How does a small protein hold on to a surface that is both charged and oily? This site on tRNA-specific adenosine deaminase mixes arginines, lysines and acidic residues with leucines and phenylalanines, so a partner has to accommodate groups that prefer water right beside groups that avoid it.

The target sequence is: MSDDIAFMQQALELAREAASLGEVPVGAVAVLDGNVVGTGYNRRECDRNPFAHAEMLALAAAAKARDAWRLSGVTLYVTLEPCAMCAGALVQSRVTRLVFGTMDPKAGAVGSLYNLVEEPRHNHRLQVTSGILAEDSRQLLKTFFERLRAKRREN

The starting minibinder, 65 residues long, is: MTKEEENELFDRLIDAMLELLDNPDLAARFHYDEKGVYDTETGEYYPTADGSDEDLRYVDRLFAF

A model of the two together, with the target as the first chain:
Amino acid sequence: MSDDIAFMQQALELAREAASLGEVPVGAVAVLDGNVVGTGYNRRECDRNPFAHAEMLALAAAAKARDAWRLSGVTLYVTLEPCAMCAGALVQSRVTRLVFGTMDPKAGAVGSLYNLVEEPRHNHRLQVTSGILAEDSRQLLKTFFERLRAKRREN
Amino acid sequence: MTKEEENELFDRLIDAMLELLDNPDLAARFHYDEKGVYDTETGEYYPTADGSDEDLRYVDRLFAF
């Protein structure tokens, strides 16, 4: 539990980096055997890349660091419930465990709309822990969108 | 759509997103199509997929298509 909180705090710091660049503030940390092996934060707009979600970048970095596509033993920490793309990537990369912060009620694919990472028909299923630092994650998103609205009103 | 109409849609979209973040049970209230998000409670339509307004596309992560 305290390790989950510490890694989710690191994911939150990455989410704040995304916010500082004007990106929706989502951050992710991939951990193997207590060591961070990949990190990412949302860069869809900055990189002009529709796949540049925090989870995808963290998983890609972890795969590179492990020199392998199978990420067995990895836990991914992410501040926001993964969408369908990222949930599918978690299954395909054989990640063992997902820990996420706040729910995404419109795009979330790990409980909100459906659950792709615990689907029994898939050939791999993840362990899931939700709600770790969820209020902090939710507040960061709210602050970002409130600032976006305030900035638009100034123009 | 006029600039004023776009601004008002943007404000209402942000209000909806903030409300969803506090009240995830409201997810069934919003319906998607290729061009936007429909709020079944108010009857309002937010054309979030229109390429003509960068700010509307910018917030679509929480309303992913």

All structures and binding effects here are model predictions, and experiments might show something different. Each design is compared with the parent sequence, meaning the best one so far, and mutations are always in the binder.

The starting sequence has no reliable placement on the target, so F10 and L21, in its first helix, have no contacts to consult. Is F10->H/L21->R bad news for binding? Yes, predicted binding suffers, and the parent sequence stays. The variant cannot be placed reliably either, so contacts offer no explanation.

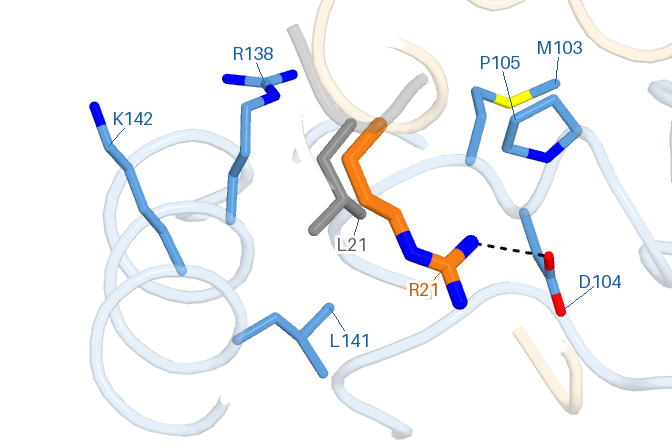
L21->R is shown with target residues including R138, L141 and K142, with the old side chain gray, the new one orange and the target's residues blue. These views use one predicted model apiece and draw its polar contacts as dashes; only those that persist from model to model count as bonds in the text.

D55 and Y58, in the binder's second helix, likewise have no defined partners. Does the D55->L/Y58->D variant bind less or more avidly than the parent sequence? More avidly, the model predicts, and both mutations are carried forward. The binder now has a credible pose, with D58 lying against target R152 in a salt bridge and L55 just grazing that arginine. Charge pairing may contribute, but neither mutation is tested alone.

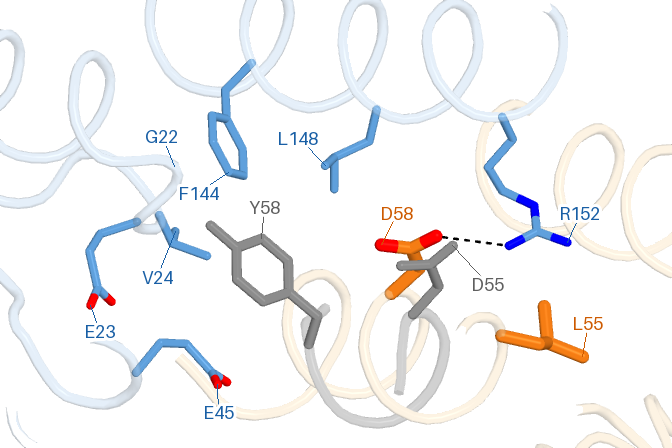
D55->L/Y58->D is shown with target residues including F144, L148 and R152.

In the first helix, N7 hydrogen-bonds to target R152 and rests against both it and R153, while binder D58 has its salt bridge. Would you say N7->W/D58->W hurts or helps? It hurts predicted binding and is dropped. W7 still meets both arginines and W58 covers target L148 and R152, but the polar bonds from these positions disappear. Binder E54 gains a bridge to R152, which apparently does not make up for the changes.

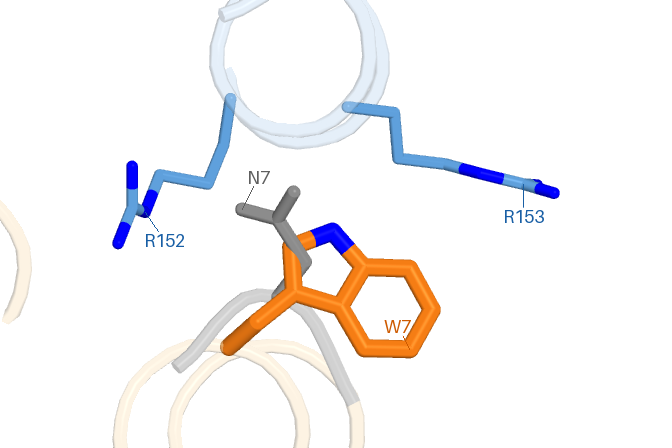
N7->W is shown with target R152 and R153.

E8, in the first helix, only brushes target R153. Does the E8->K design show enhanced affinity? No, predicted affinity is comparable, and E8 stays. K8 has no lasting target contact, and a backbone hydrogen bond between binder A28 and target P105 is lost. Tolerance of a reversed charge suggests a peripheral position.

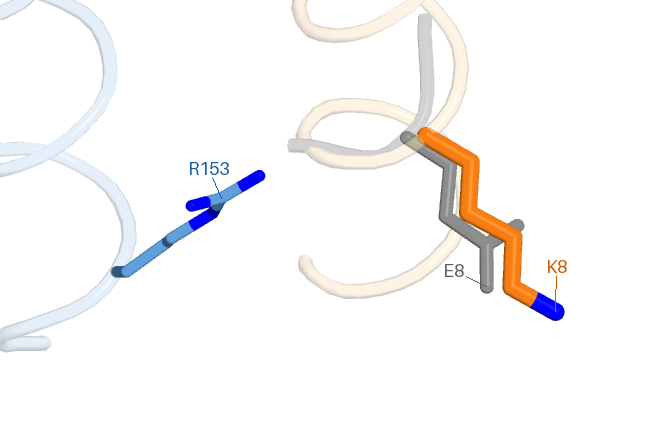
E8->K is shown with target R153.

E54, in the second helix, makes only glancing contact with target R152. In your view, does E54->V make the binder stick better? No, predicted binding is far worse, with no dependable pose, so E54 remains. So slight a contact does not explain the loss, though removing negative charge near arginines or putting valine in a helix might matter.

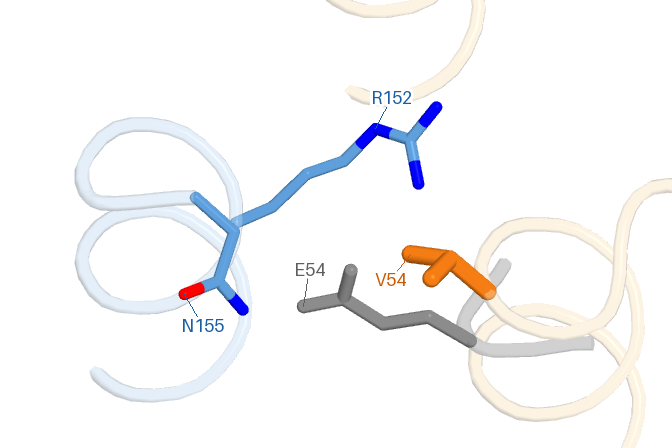
E54->V is shown with target R152 and N155.

Binder F10 lies against target L148, R149 and R152. F65, at the end of the binder's terminal loop, nestles among target V24, L80, K106, L141 and F145, with a backbone hydrogen bond to K106. Looking across both sites, does F10->E/F65->K improve the grip? No, computed binding is far worse, and the pair is discarded. No trustworthy pose remains. Both mutations put charge into largely nonpolar surroundings, so either could be responsible.

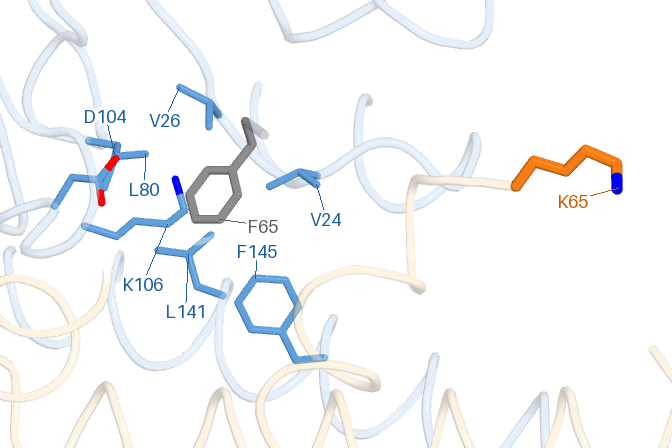
F65->K, with the variant laid onto the earlier design's pose, is shown with target residues including V24, L80 and F145.

Now take F10->E alone, replacing the ring that meets target L148, R149 and R152. Is that bad news? Yes, predicted binding suffers greatly, and F10 stays. This mutation is enough to lose the pose. Although glutamate complements arginine in charge, the position probably needs a nonpolar face against the leucine and the arginines' carbon chains.

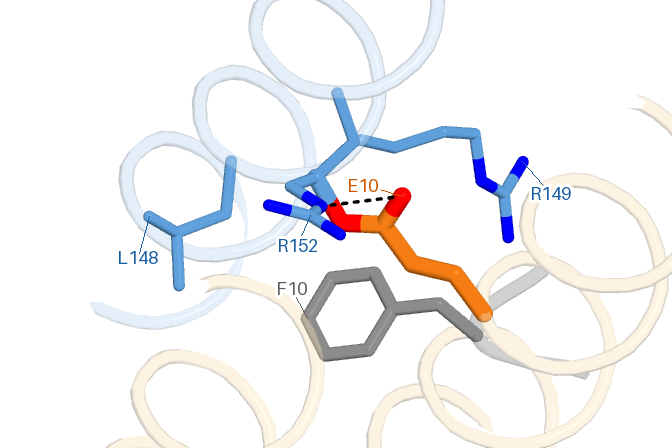
F10->E is shown with target L148, R149 and R152.

Binder F10 and D58 both lean on target R152, the aspartate also pairing with its charge. Does F10->Y/D58->Y bind less or more avidly? Less avidly, by prediction, so neither mutation is kept. Y10 retains only target R152, while Y58 rests on L148 without a salt bridge. Binder E6 also loses its bridge to R152, and F65 its hydrogen bond to target K106. These losses plausibly add up, but cannot be assigned to one tyrosine.

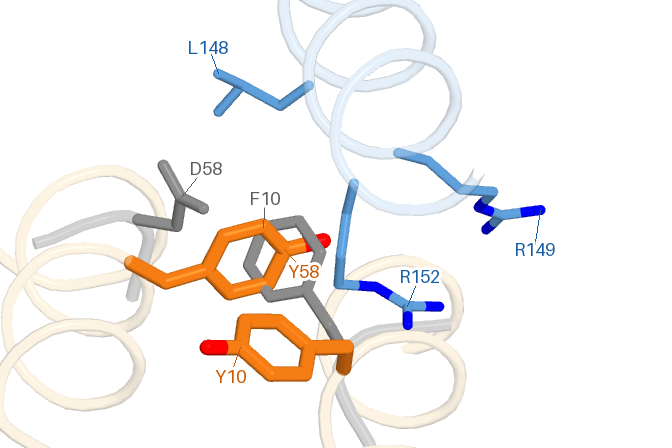
F10->Y/D58->Y is shown with target L148, R149 and R152.

E6 reaches from the first helix to form a salt bridge with target R152. Does E6->L hurt or help? It hurts predicted binding badly, and E6 is retained. The variant has no reliable placement, suggesting that this charge pair helps anchor the helix.

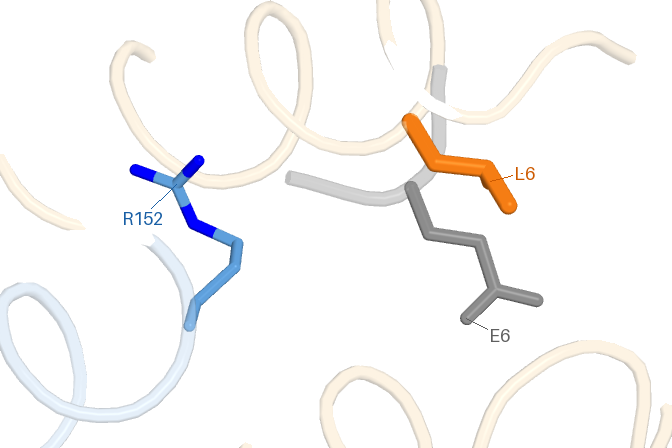
E6->L is shown with target R152.

Return to binder E8, on the fringe of target R153. Hypothetically, would E8->D make binding worse or better? Neither, in the model, and the parent sequence stands. The shorter acid forms a salt bridge with R153, but an exposed ion pair may gain little over contact with water.

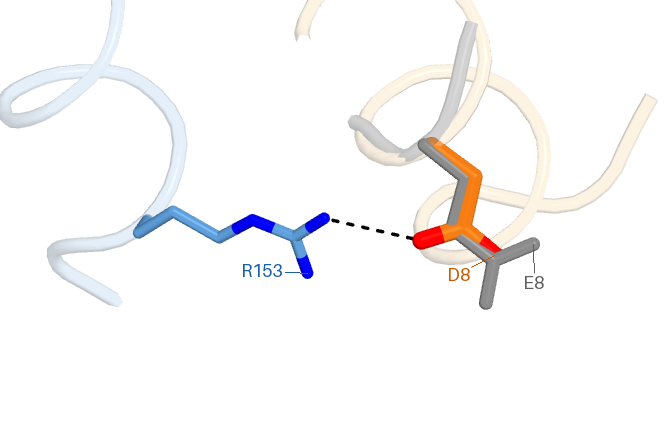
E8->D is shown with target R153.

I14, midway along the first helix, sits against target F145 and R149. Does I14->V enhance affinity? Yes, predicted affinity is enhanced, and V14 joins the parent sequence. Valine touches the same residues, so the contacts do not explain the gain. A side chain one carbon smaller may simply fit more comfortably.

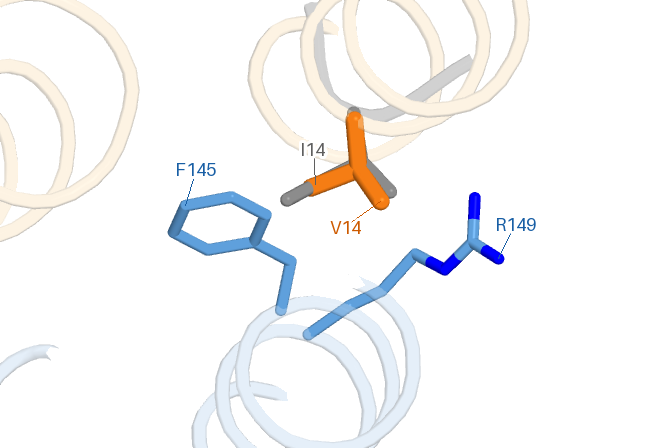
I14->V is shown with target F145 and R149.

One helical turn along, L18 meets target K142 and E146. Do you expect L18->F to make the binder stick better? Predicted binding stays roughly where it was, and L18 is kept. F18 adds target F145 to those contacts, but binder V14 and M17 lose their hold on that ring, and D11 stops resting on target R149. The larger residue seems to trade contacts with its neighbours.

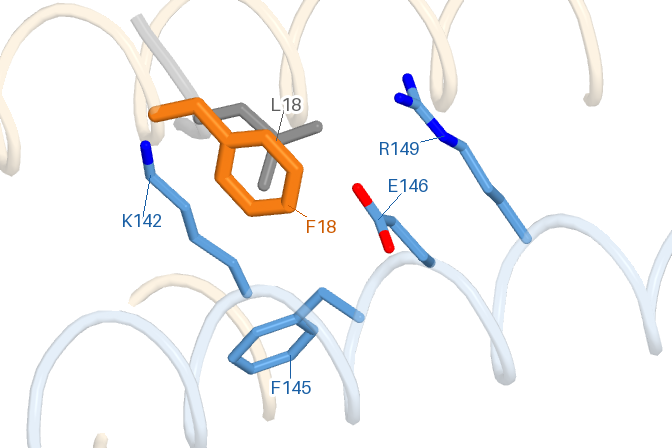
L18->F is shown with target K142, F145, E146 and R149.

F30, in the binder's first strand, has no persistent target partner, and D60, in the second helix, skims target R44. Is F30->Q/D60->T bad news? No, the prediction is neutral, and the parent sequence is unchanged. Q30 makes a backbone hydrogen bond to target K106, T60 still skims R44, and binder D22 meets target K142. Added contacts need not yield a net benefit.

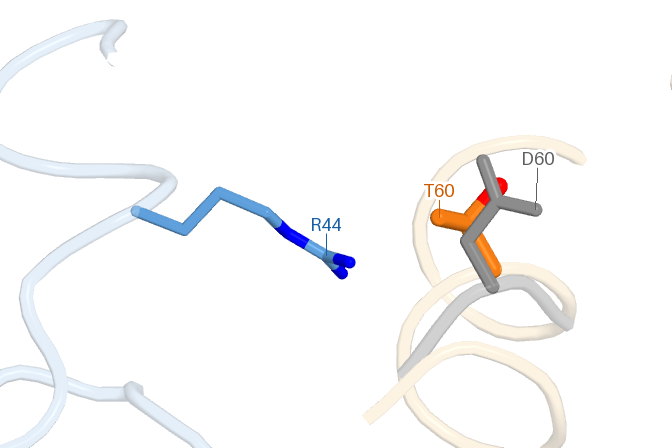
D60->T is shown with target R44.

Binder L55 hardly reaches target R152. Does the L55->G design bind less or more avidly? Far less avidly, the model says, so L55 stays. Glycine keeps the faint contact, while binder L18 loses its packing against target E146, and D58 against target R152. Glycine's flexibility may loosen the second helix, so leucine's role could be mainly structural.

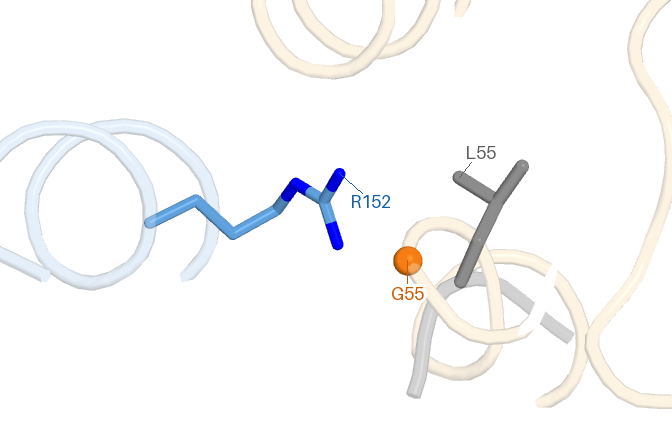
L55->G is shown with target R152.

L20, late in the first helix, touches target P105, and binder F65 now rests on target V24, L80 and F145. Does L20->F/F65->I hurt or help? It hurts computed binding, and both are set aside. F20 keeps P105, but I65 reaches only V24 and L80. Binder M17, R61 and A64 also lose contacts with target K106, F144 and R44, respectively. Isoleucine may underfill the pocket, although F20 could share the blame.

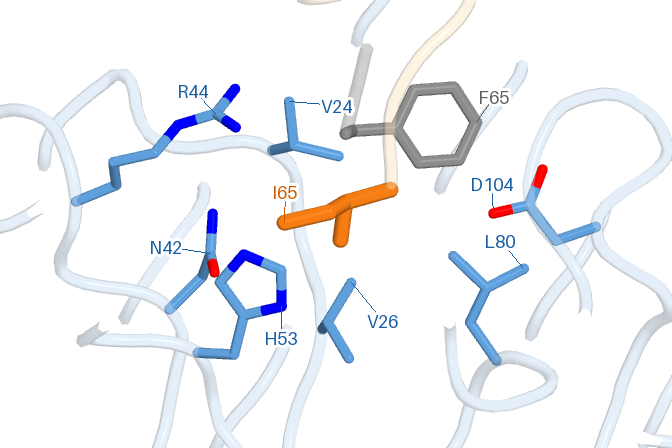
F65->I is shown with target residues including V24, R44 and L80.

Binder D58 currently lies against target L148 and R152, forming a salt bridge with the latter. Would D58->S make binding worse or better? Neither, by prediction, and D58 remains. Serine hydrogen-bonds to R152, suggesting that a small polar partner can serve here without a full charge.

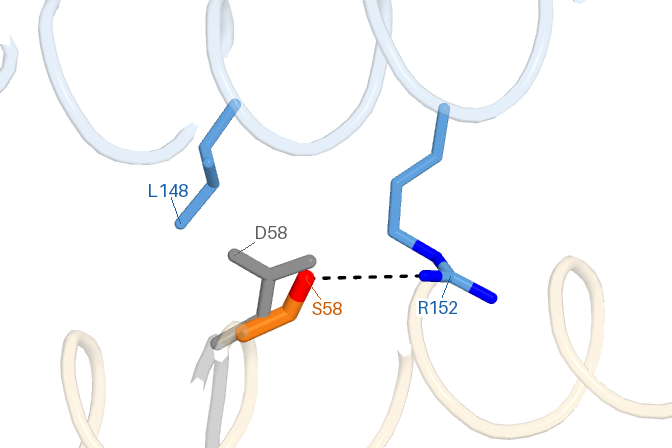
D58->S is shown with target L148 and R152.

Consider binder F65 on its own, against target V24, L80 and F145. Does F65->W show enhanced affinity over the parent sequence? Yes, modelled affinity rises, and W65 is carried forward. Tryptophan keeps those partners and adds target D104, K106 and L141, probably filling the pocket more completely. A close approach of like charges, binder K3 and target R152, also disappears.

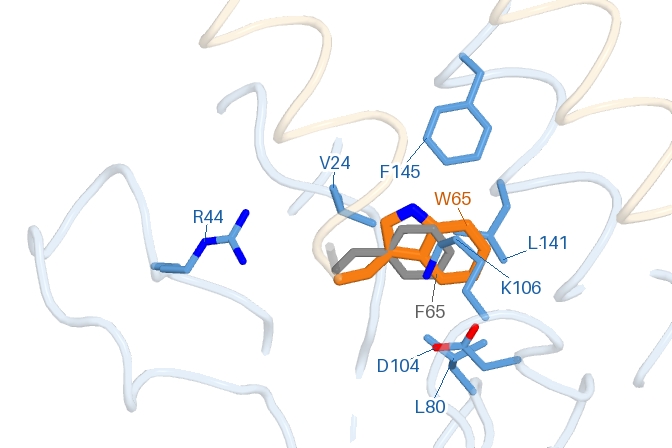
F65->W is shown with target residues including V24, L80, D104, K106, L141 and F145.

P24, in a binder loop, rests on target P105, while W65 occupies that pocket. Does P24->I/W65->H make the binder stick better? No, predicted binding is far worse, and the parent sequence holds. No convincing pose survives. Histidine is smaller and more polar than tryptophan, and losing proline may relax the loop, but these effects cannot be separated.

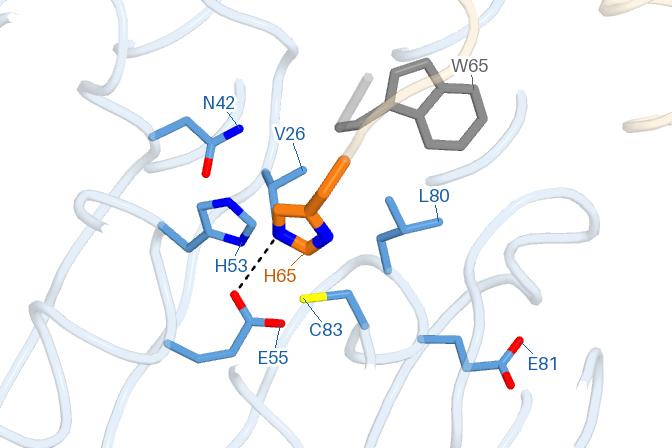
W65->H is shown with target residues including V26, H53 and L80.

Among the binder's loop residues, G51 has no stable target contact, and A64 makes a backbone hydrogen bond to target R44. Is G51->F/A64->Y bad news? No, very good news: predicted binding rises greatly, and both are kept. F51 still has no regular partner, and Y64 keeps the same bond. Elsewhere, binder L55 settles against target R152, binder K3 approaches that like charge again, and binder L21 leaves target K142. These shifts do not explain so large a gain, and neither mutation can be credited alone.

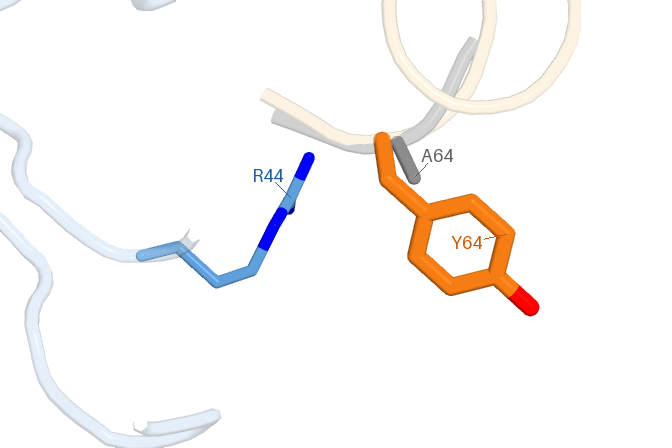
A64->Y is shown with target R44.

The best design overall carries I14->V/G51->F/D55->L/Y58->D/A64->Y/F65->W. It has a confidently modelled interface and is predicted to bind far better than the start.

Its sequence is: MTKEEENELFDRLVDAMLELLDNPDLAARFHYDEKGVYDTETGEYYPTADFSDELLRDVDRLFYW

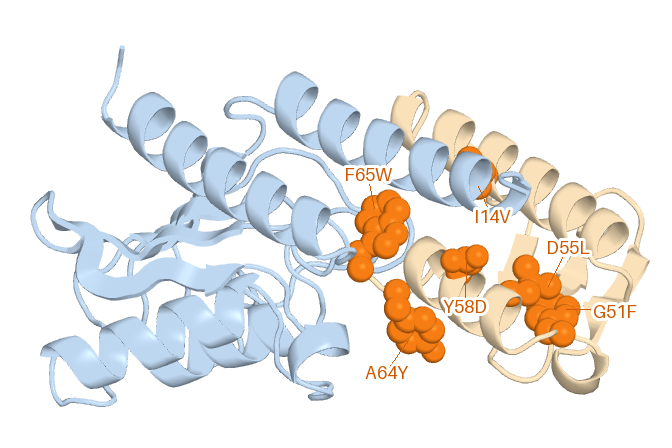
The whole final complex is shown with the target pale blue, the binder pale orange and the side chains that differ from the start as orange spheres.

So what does this target want from a binder? The predictions favor nonpolar contacts bordered by acids. Along the binder's first helix, they favor phenylalanine at 10, against target L148, R149 and R152, and a compact valine at 14, against target F145 and R149. Binder M17, L18, L20 and L21 extend that face. At position 65, tryptophan is the best residue tried for the pocket around target V24, L80, L141 and F145.

Around target R152, the predictions favor glutamates at binder positions 6 and 54 and a small polar residue, aspartate or serine, at 58. Binder E4, D11, D15 and D22 form further salt bridges in the final model, though none is tested by mutation, while position 8 accepts either charge. Leucine at 55 and the aromatic pair at 51 and 64 are also favored, for reasons their direct contacts leave unclear.

The clearest things to avoid, according to the predictions, are an acid at 10, glycine at 55, and nonpolar replacements for E6 or E54. Bulky aromatics at 58 and smaller or charged residues at 65 also appear in poorer designs, though always alongside another mutation, so those warnings are less certain.